# Mutating a minibinder against an outer membrane beta-barrel

The target is an outer membrane beta-barrel protein from Gammaproteobacteria: MIKKVTALAILAASVTSLSANAETYHPGPYVGGSIGHTSVDWDVLDDLESEGASVDDNDVGYKLFAGYRINNFFAIEGFYADLGKATAAGSGLVGGNTAHASADVDASTFGLSALAIYPINDKVEVFGKVGFNAWDADANASLRIPANGINESASDSDDGTDPMYGVGAAYNIDNLSLRVEFERYELDDANVDMASAGISYKF

The starting binder has 83 residues and three helices: MRRRRRRRLRRFLELMDEYLDEFRDEYPDEFDDDESRRFLRILFLMFYLVFEPSRDNPDEDFSDEAAEILERFFERLRRRGAR

A model of the two together, with the target as the first chain:
Amino acid sequence: MIKKVTALAILAASVTSLSANAETYHPGPYVGGSIGHTSVDWDVLDDLESEGASVDDNDVGYKLFAGYRINNFFAIEGFYADLGKATAAGSGLVGGNTAHASADVDASTFGLSALAIYPINDKVEVFGKVGFNAWDADANASLRIPANGINESASDSDDGTDPMYGVGAAYNIDNLSLRVEFERYELDDANVDMASAGISYKF
Amino acid sequence: MRRRRRRRLRRFLELMDEYLDEFRDEYPDEFDDDESRRFLRILFLMFYLVFEPSRDNPDEDFSDEAAEILERFFERLRRRGAR
Repeated sequence: MIKKVTALAILAASVTSLSANAETYHPGPYVGGSIGHTSVDWDVLDDLESEGASVDDNDVGYKLFAGYRINNFFAIEGFYADLGKATAAGSGLVGGNTAHASADVDASTFGLSALAIYPINDKVEVFGKVGFNAWDADANASLRIPANGINESASDSDDGTDPMYGVGAAYNIDNLSLRVEFERYELDDANVDMASAGISYKF
Repeated sequence: MRRRRRRRLRRFLELMDEYLDEFRDEYPDEFDDDESRRFLRILFLMFYLVFEPSRDNPDEDFSDEAAEILERFFERLRRRGAR
């Protein structure tokens, strides 16, 4: 107990010292958007590649966000993100006839995060975020064997709620903020990494 | 849970191997070479990609829809749609 109280006091004193050096950011709401690159980490895609399938697990994504800057160190941020699409395609022989298979999964998500912000100076800040994402994924697959007249498709969807987290940096110009972020969204069996650049406006 | 999700995929891969053995035995002319068996593995993995059990249904290995699609595929192959 005494050691925990002492550690908390040291942390509180450290935050106070950082406040004395930090740029003054007024509390308030903000909105913004970003675009970026998404990369899917999913074991089934690795297995598909090992069997010789062509896998594209990278795409372009975007995010819309709105939040409230509570003080110099904390914000709450809600978001919606399009996480892009992953695709796989393969070909082979079935009874001597050429066969083609393809599959794709696209995902989107929304959620809430808490930001911890370290103001480096009156224009530049870095931050970390943790939160949850309620994701939705739609999967499609198709099989074509032209010589046999086979053209079949299937689809399904899944949803869930899982953690998300990230880090970023921002450059502030009056009411505008330019940010770069690296975020990881967990989606059940898969992780989606997003590296993005965006702008936000503080009211 | 990443470890639990890996267990589901591993169980599916074991089931896939059983189906591949059955298909090899039943359709030896169609699936007796390495390229055909590899394509069937790709197809099963794509079925897993589309129909994998969610975290809310951990005991589901295949959906009835996936099984029906597989049966339709092999029925059309039996009829030899090309010849």

Binder helix 2 lies across a largely nonpolar surface that includes target Trp42, Val44, Leu48, Ala101 and Leu143. Helix 1 faces acidic target residues, among them Asp43 and Asp188, and helix 3 meets target Ile150 and Glu152. The loop after helix 1 touches target Val94 and Gly95.

Every structure, gain, loss and tie described here is computed, not measured. Each variant is made from the template, the best design so far. Residues belong to the binder unless marked as the target's.

## 1. L9Y + F73I

Leu9 rests against target Asp43, and Phe73 against target Leu143, Ile145 and Ile150. Predicted affinity rises, and this variant becomes the template.

Tyr9 extends to target Val44 and hydrogen-bonds to target Asp47, while Ile73 sits against target Leu143 and Glu152. A ring tipped with a hydroxyl plausibly suits that partly greasy, partly acidic patch, though either mutation could be responsible.

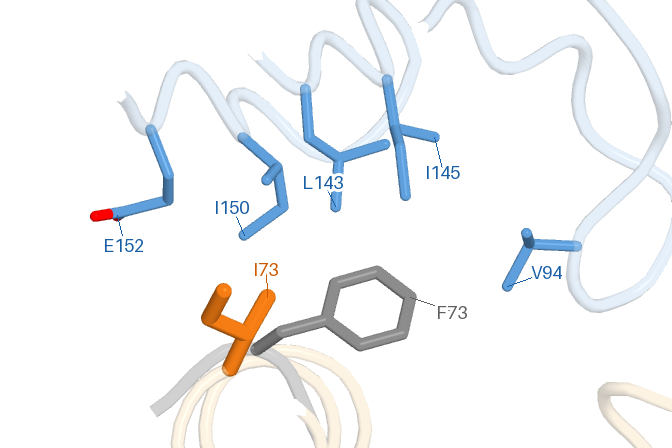
F73I near target Leu143, Ile145, Ile150 and Glu152, with the old side chain gray, the new one orange and target residues blue. These views use one predicted model apiece and draw its polar contacts as dashes; the text goes by what most predictions agree on, which may be fewer bonds.

## 2. F39Q + Y48P

Phe39 spreads over a patch including target Val94, Ala99, Ala101 and Leu143; Tyr48 touches target Val44. The result is a predicted loss.

Gln39 hydrogen-bonds to the backbone of target Ser91 but leaves the alanines and leucine, and Pro48 makes no lasting contact. Reduced nonpolar burial and a proline straining helix 2 are both likely costs.

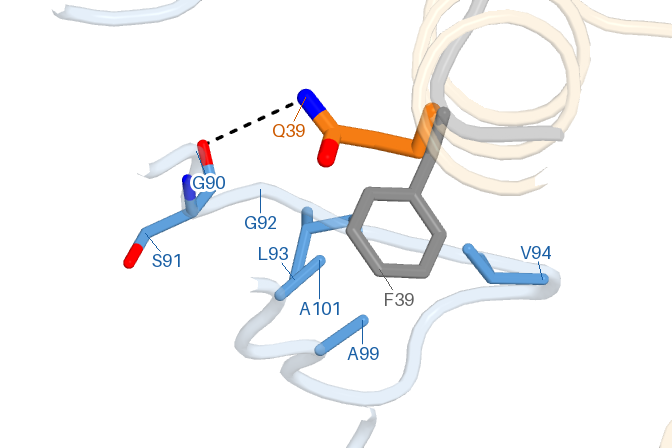
F39Q beside target Ser91, Val94, Ala99 and Ala101.

## 3. E30A + L49F

Glu30 lies against target Val94 and Gly95, and Leu49 against target Trp42, Ala103 and Val105. Predicted affinity falls.

Ala30 keeps a backbone hydrogen bond to target Gly95 but loses the packing. Phe49 retains leucine's partners and adds target Val44. Alanine may be too small, or the ring too bulky.

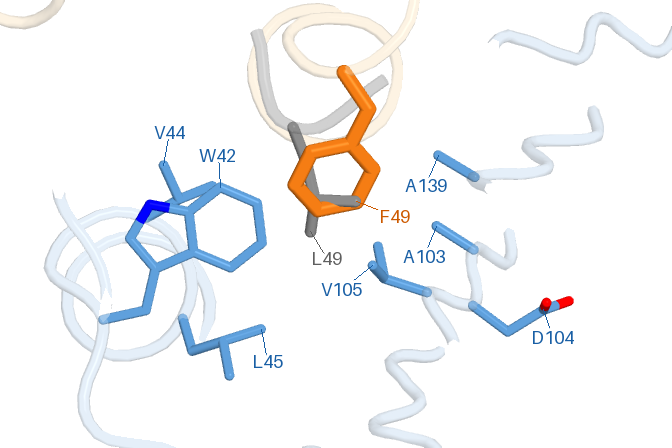
L49F among target Trp42, Val44, Ala103 and Val105.

## 4. F39M + V50M + F51K + L77V

Phe39 covers the patch around target Ala99, and Val50 the strand around target Asn140. Phe51 touches target Ala154 and Asp156; Leu77 touches target Asn148 and Ile150. Predicted affinity is essentially unchanged, so the template stays.

Met39 covers part of the ring's footprint, Met50 meets target Ala139 and Ala154, Lys51 grazes target Asp156, and Val77 holds target Asn148. The methionines may preserve enough nonpolar contact, or opposing effects may cancel.

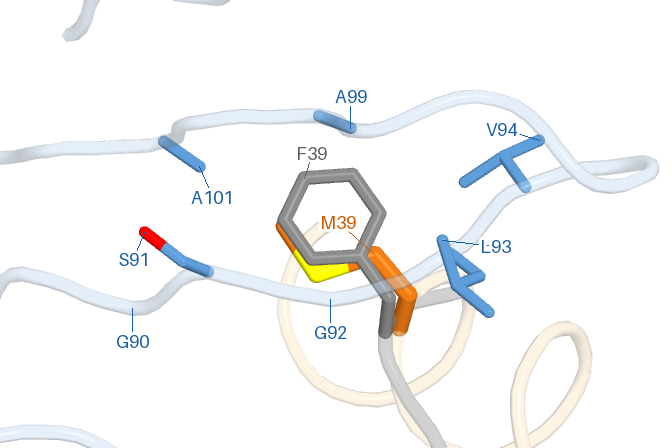
F39M beside target Ser91, Gly92, Val94 and Ala99.

## 5. I42N + F74Y

Ile42 presses against target Leu48 and Glu51, while Phe74 only brushes target Val94. A large predicted loss follows.

Asn42 still meets target Leu48 and hydrogen-bonds to the backbone of target Glu51; Tyr74 has no stable partner. The new bond probably fails to repay burying a polar amide, although the tyrosine may contribute.

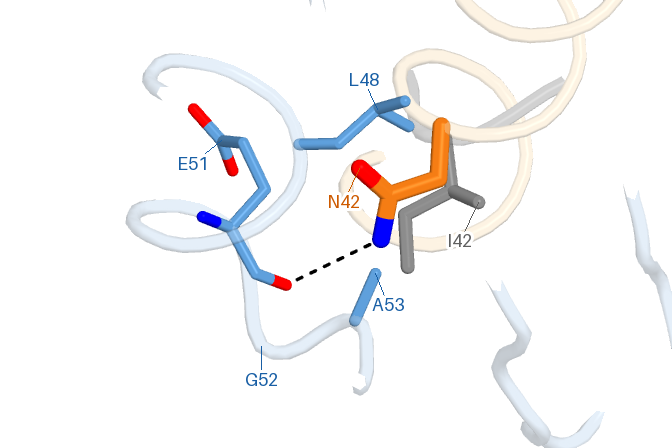
I42N next to target Leu48 and Glu51.

## 6. R5K + Y48H + S54D + R76L

Arg5 forms salt bridges with target Asp162 and Asp188, and Arg76 with target Glu152. Tyr48 touches target Val44, and Ser54 has no regular partner. Together the mutations give a predicted loss.

Lys5 stays against target Asp188 and His48 against target Val44, but those salt bridges disappear, and Asp54 remains unengaged. Weaker charge pairing with an acidic surface is the likely reason.

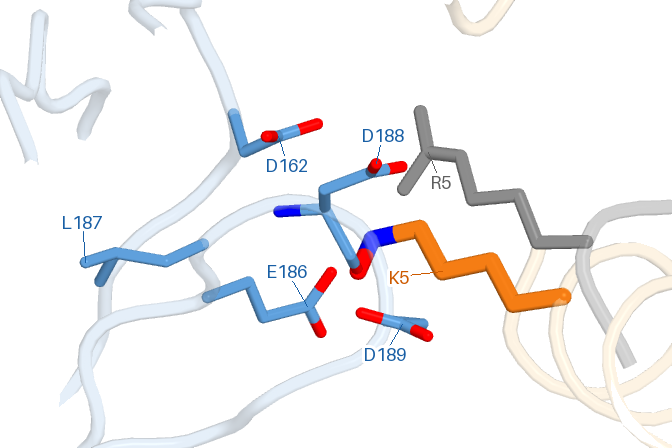
R5K facing target Asp162, Asp188 and Asp189.

## 7. R2T + R6L + E35M + L49F

Arg2 and Arg6 lack persistent contacts in this template. Glu35 touches target Leu93, and Leu49 sits by target Trp42, Ala103 and Val105. Predicted affinity falls sharply.

Thr2 and Leu6 skim the surface, and Met35 keeps the same partner. Phe49 gains neighbors including target Leu45 and Leu48, while Arg8 loses its salt bridge to target Asp188. The added contacts may reflect crowding, and removing positive charge could also hurt.

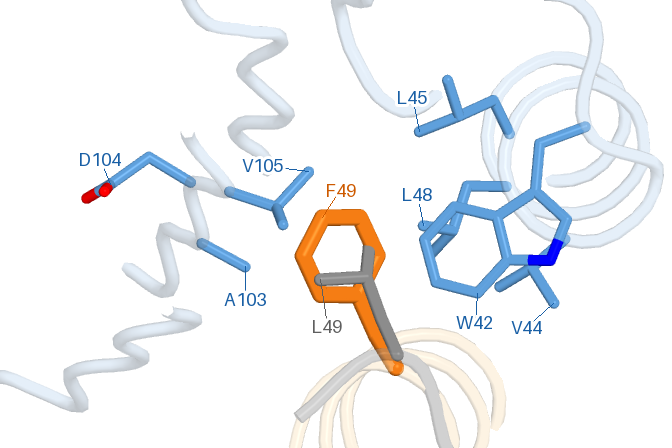
L49F among target Trp42, Leu45, Leu48 and Val105.

## 8. E30L + E35D + F62I + L77T

Glu30 contacts target Val94 and Gly95, Glu35 target Leu93, and Leu77 target Asn148 and Ile150; Phe62 has no consistent contact. This variant brings a predicted gain, and all four mutations carry forward.

Leu30 keeps the contact with target Val94 and the backbone bond to target Gly95. Asp35 hydrogen-bonds to the backbone of target Leu93, Thr77 touches target Asn148, and Ile62 stays unengaged. Leucine against valine and the new hydrogen bond are plausible contributors, but neither is isolated.

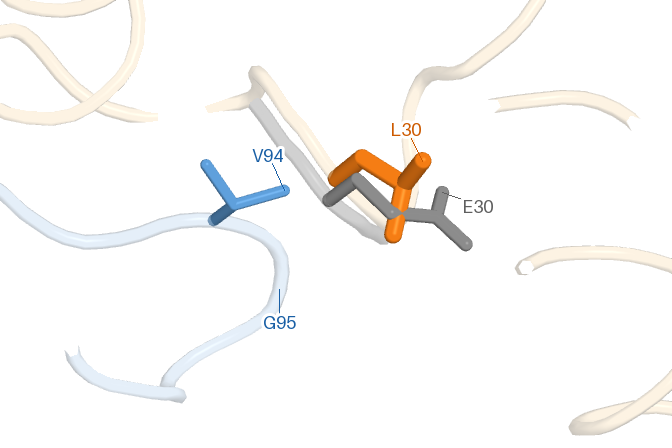
E30L beside target Val94 and Gly95.

## 9. R5Y + R38M + L43R

Arg5 pairs with target Asp162 and Asp188, Arg38 bonds to the backbone of target Glu51, and Leu43 meets target Leu143. The predicted loss is large.

No reliable binding arrangement emerges, so there are no new contacts to interpret. On chemistry alone, removing arginine's polar bonds and putting a charge against a leucine could both be costly.

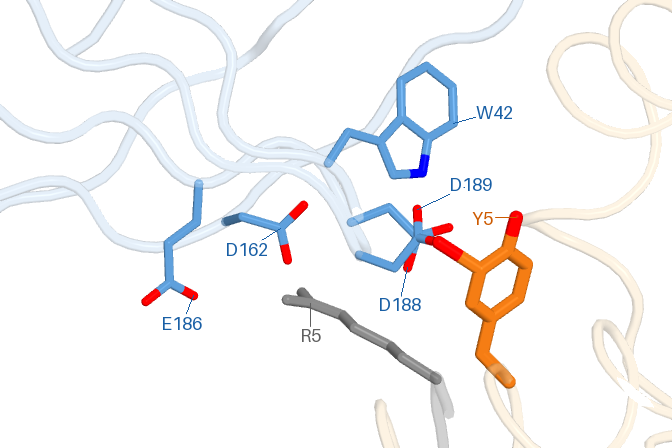
R5Y with target Trp42, Asp162, Asp188 and Asp189.

## 10. R38F + L45P + R55E

Arg38 engages target Glu51, and Leu45 lies on target Val44, Asp47 and Leu48; Arg55 currently has no firm partner. Predicted affinity falls steeply.

The binder shifts, with Phe38 moving to the patch around target Val94 and Pro45 retaining only target Leu48. Leu30 and Phe31 both come off that valine. A proline in the middle of helix 2 may distort it, and the new ring may displace the loop.

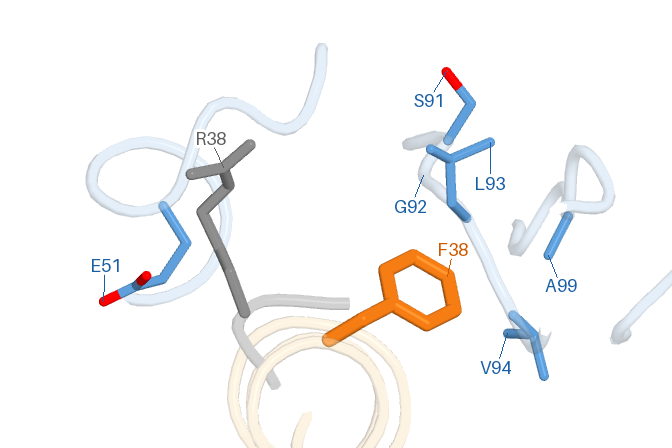
R38F near target Glu51, Ser91, Val94 and Ala99.

## 11. L13M + D35N + L43V + R76G

Leu13 grazes target Asp47, Asp35 bonds to target Leu93, Leu43 touches target Leu143, and Arg76 pairs with target Glu152. Here predicted affinity falls.

Met13 remains peripheral, Asn35 and Gly76 lose their contacts, and Val43 scarcely reaches target Leu143. Looser packing and the missing polar bonds probably share the cost; glycine may also weaken helix 3.

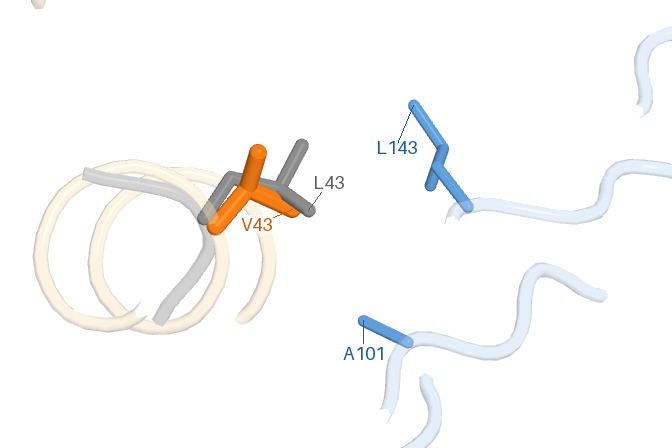
L43V opposite target Ala101 and Leu143.

## 12. R8N + Y48F + I73A

Arg8 pairs with target Asp188, and Tyr48 touches target Val44 while hydrogen-bonding to target Asp189. Ile73 nestles among target Leu143, Ile150 and Glu152. The combination produces a predicted loss.

Asn8 gives up the salt bridge, Phe48 keeps only the packing, and Ala73 hardly reaches its neighbors. Arg5 also loses its bridge to target Asp162, suggesting a weaker grip at both the acidic and the nonpolar patch.

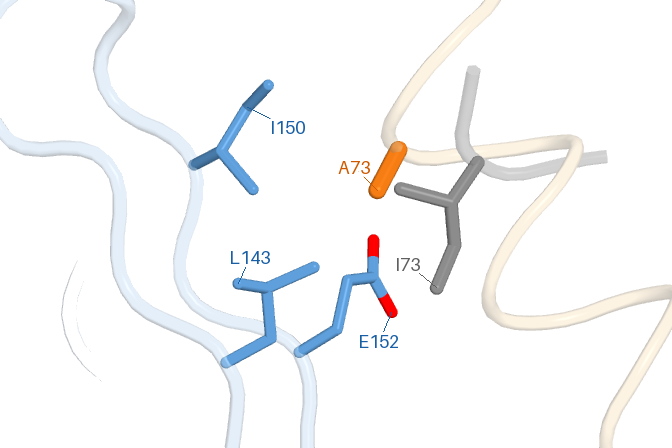
I73A facing target Leu143, Ile150 and Glu152.

## 13. I42R + F74L

Ile42 sits on target Leu48 and Glu51, and Phe74 on target Val94. Predicted affinity falls with this pair.

Arg42 keeps isoleucine's partners and hydrogen-bonds to the backbone of target Glu51 and Ser91, while Leu74 loses contact. As with asparagine, polar bonds may be a poor trade for a compact hydrophobe, but both variants also alter position 74.

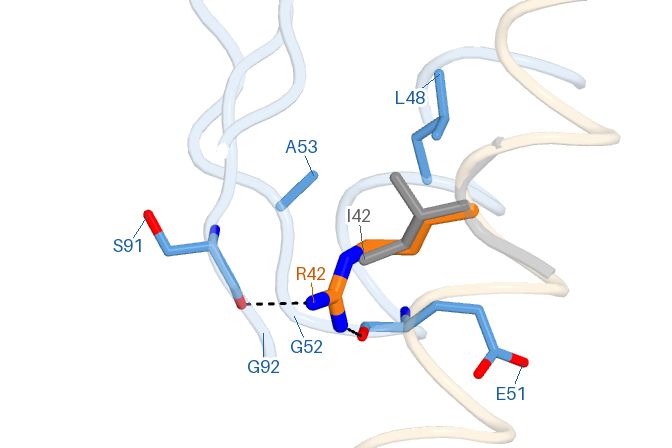
I42R near target Leu48, Glu51, Ala53 and Ser91.

## 14. L30A + F51Q + I73V

Leu30 touches target Val94; Phe51, target Ala154 and Asp156; and Ile73, target Leu143, Ile150 and Glu152. The outcome is a predicted loss.

Ala30 and Gln51 make only glancing contacts, and Val73 no longer reaches target Glu152. Since variant 4 gives up Phe51 without a net penalty, the shortening at positions 30 and 73 seems the likelier cause.

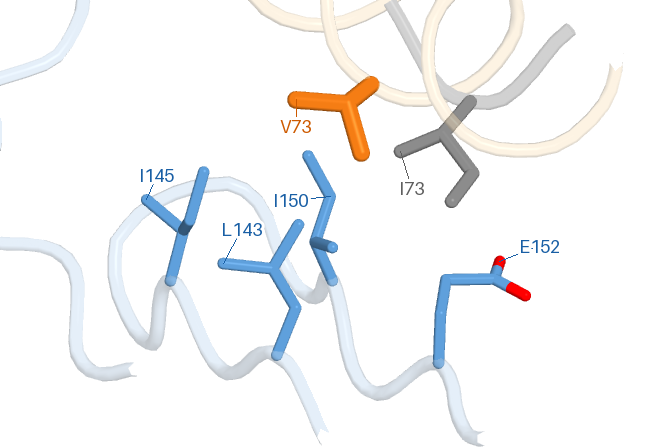
I73V beside target Leu143, Ile145, Ile150 and Glu152.

## 15. L45I + E52S + R80A

Leu45 contacts target Val44, Asp47 and Leu48. Glu52 lies near target Asp188 and Asp189, and Arg80 bonds to the backbone of target Asn148. Predicted affinity rises, making this the new template.

Ile45 keeps only target Leu48, Ser52 brushes target Asp158, and Ala80 lets go. With these positions shedding contacts, relief of repulsion between Glu52 and the target's aspartates is the most plausible explanation, though E52S is not tested alone.

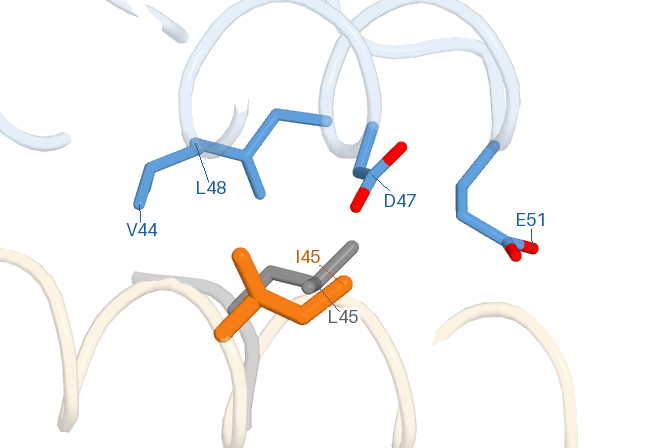
L45I alongside target Val44, Asp47, Leu48 and Glu51.

## 16. R5M + L30A + V50Q

Arg5 bridges target Asp162 and Asp188, Leu30 meets target Val94, and Val50 lies on the strands around target Ala141 and Ser155. This set gives a large predicted loss.

The binder repositions: Met5 touches target Asp188 without a salt bridge, Ala30 just skims target Gly95, and Gln50 contacts only target Ala154. Weakening several separate footholds at once probably explains the result.

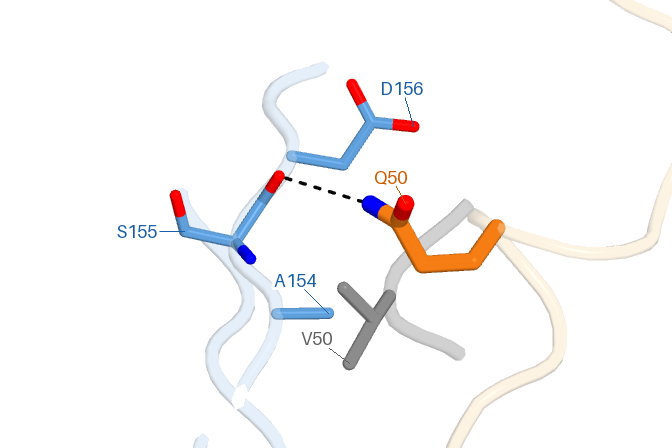
V50Q near target Ala154, Ser155 and Asp156, with the old binder superimposed on the new pose.

## What this target wants

The best design is variant 15, which carries L9Y + E30L + E35D + L45I + E52S + F62I + F73I + L77T + R80A. Its interface is confidently modelled, and its predicted gain over the start is large.

Final sequence: MRRRRRRRYRRFLELMDEYLDEFRDEYPDLFDDDDSRRFLRILFIMFYLVFSPSRDNPDEDISDEAAEILERIFERTRRAGAR

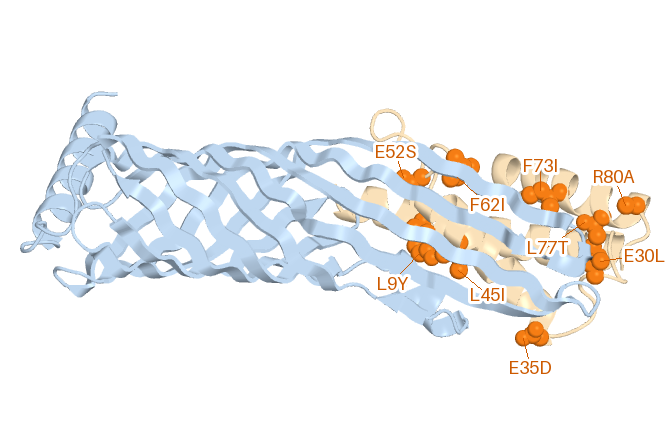
The final complex, with the target pale blue, the binder pale orange and side chains that differ from the start as orange spheres.

Because every variant combines mutations, the preferences at single positions are inferences. The predictions favor a nonpolar face on helix 2, made of Phe39, Ile42, Leu43, Ile45, Leu49, Val50 and the never-mutated Met46. Methionine appears tolerable at 39 and 50, and leucine looks preferable to phenylalanine at 49. On the flanks, they favor Leu30 against target Val94, Ile73 against target Leu143, and hydrogen bonds from Tyr9 and Asp35.

Around that core, they favor arginine at 5, 8 and 76, paired with the target's carboxylates, and a small neutral residue instead of an acid at 52. They disfavor proline in helix 2, polar replacements on its nonpolar face, and shorter side chains at 30, 43 and 73.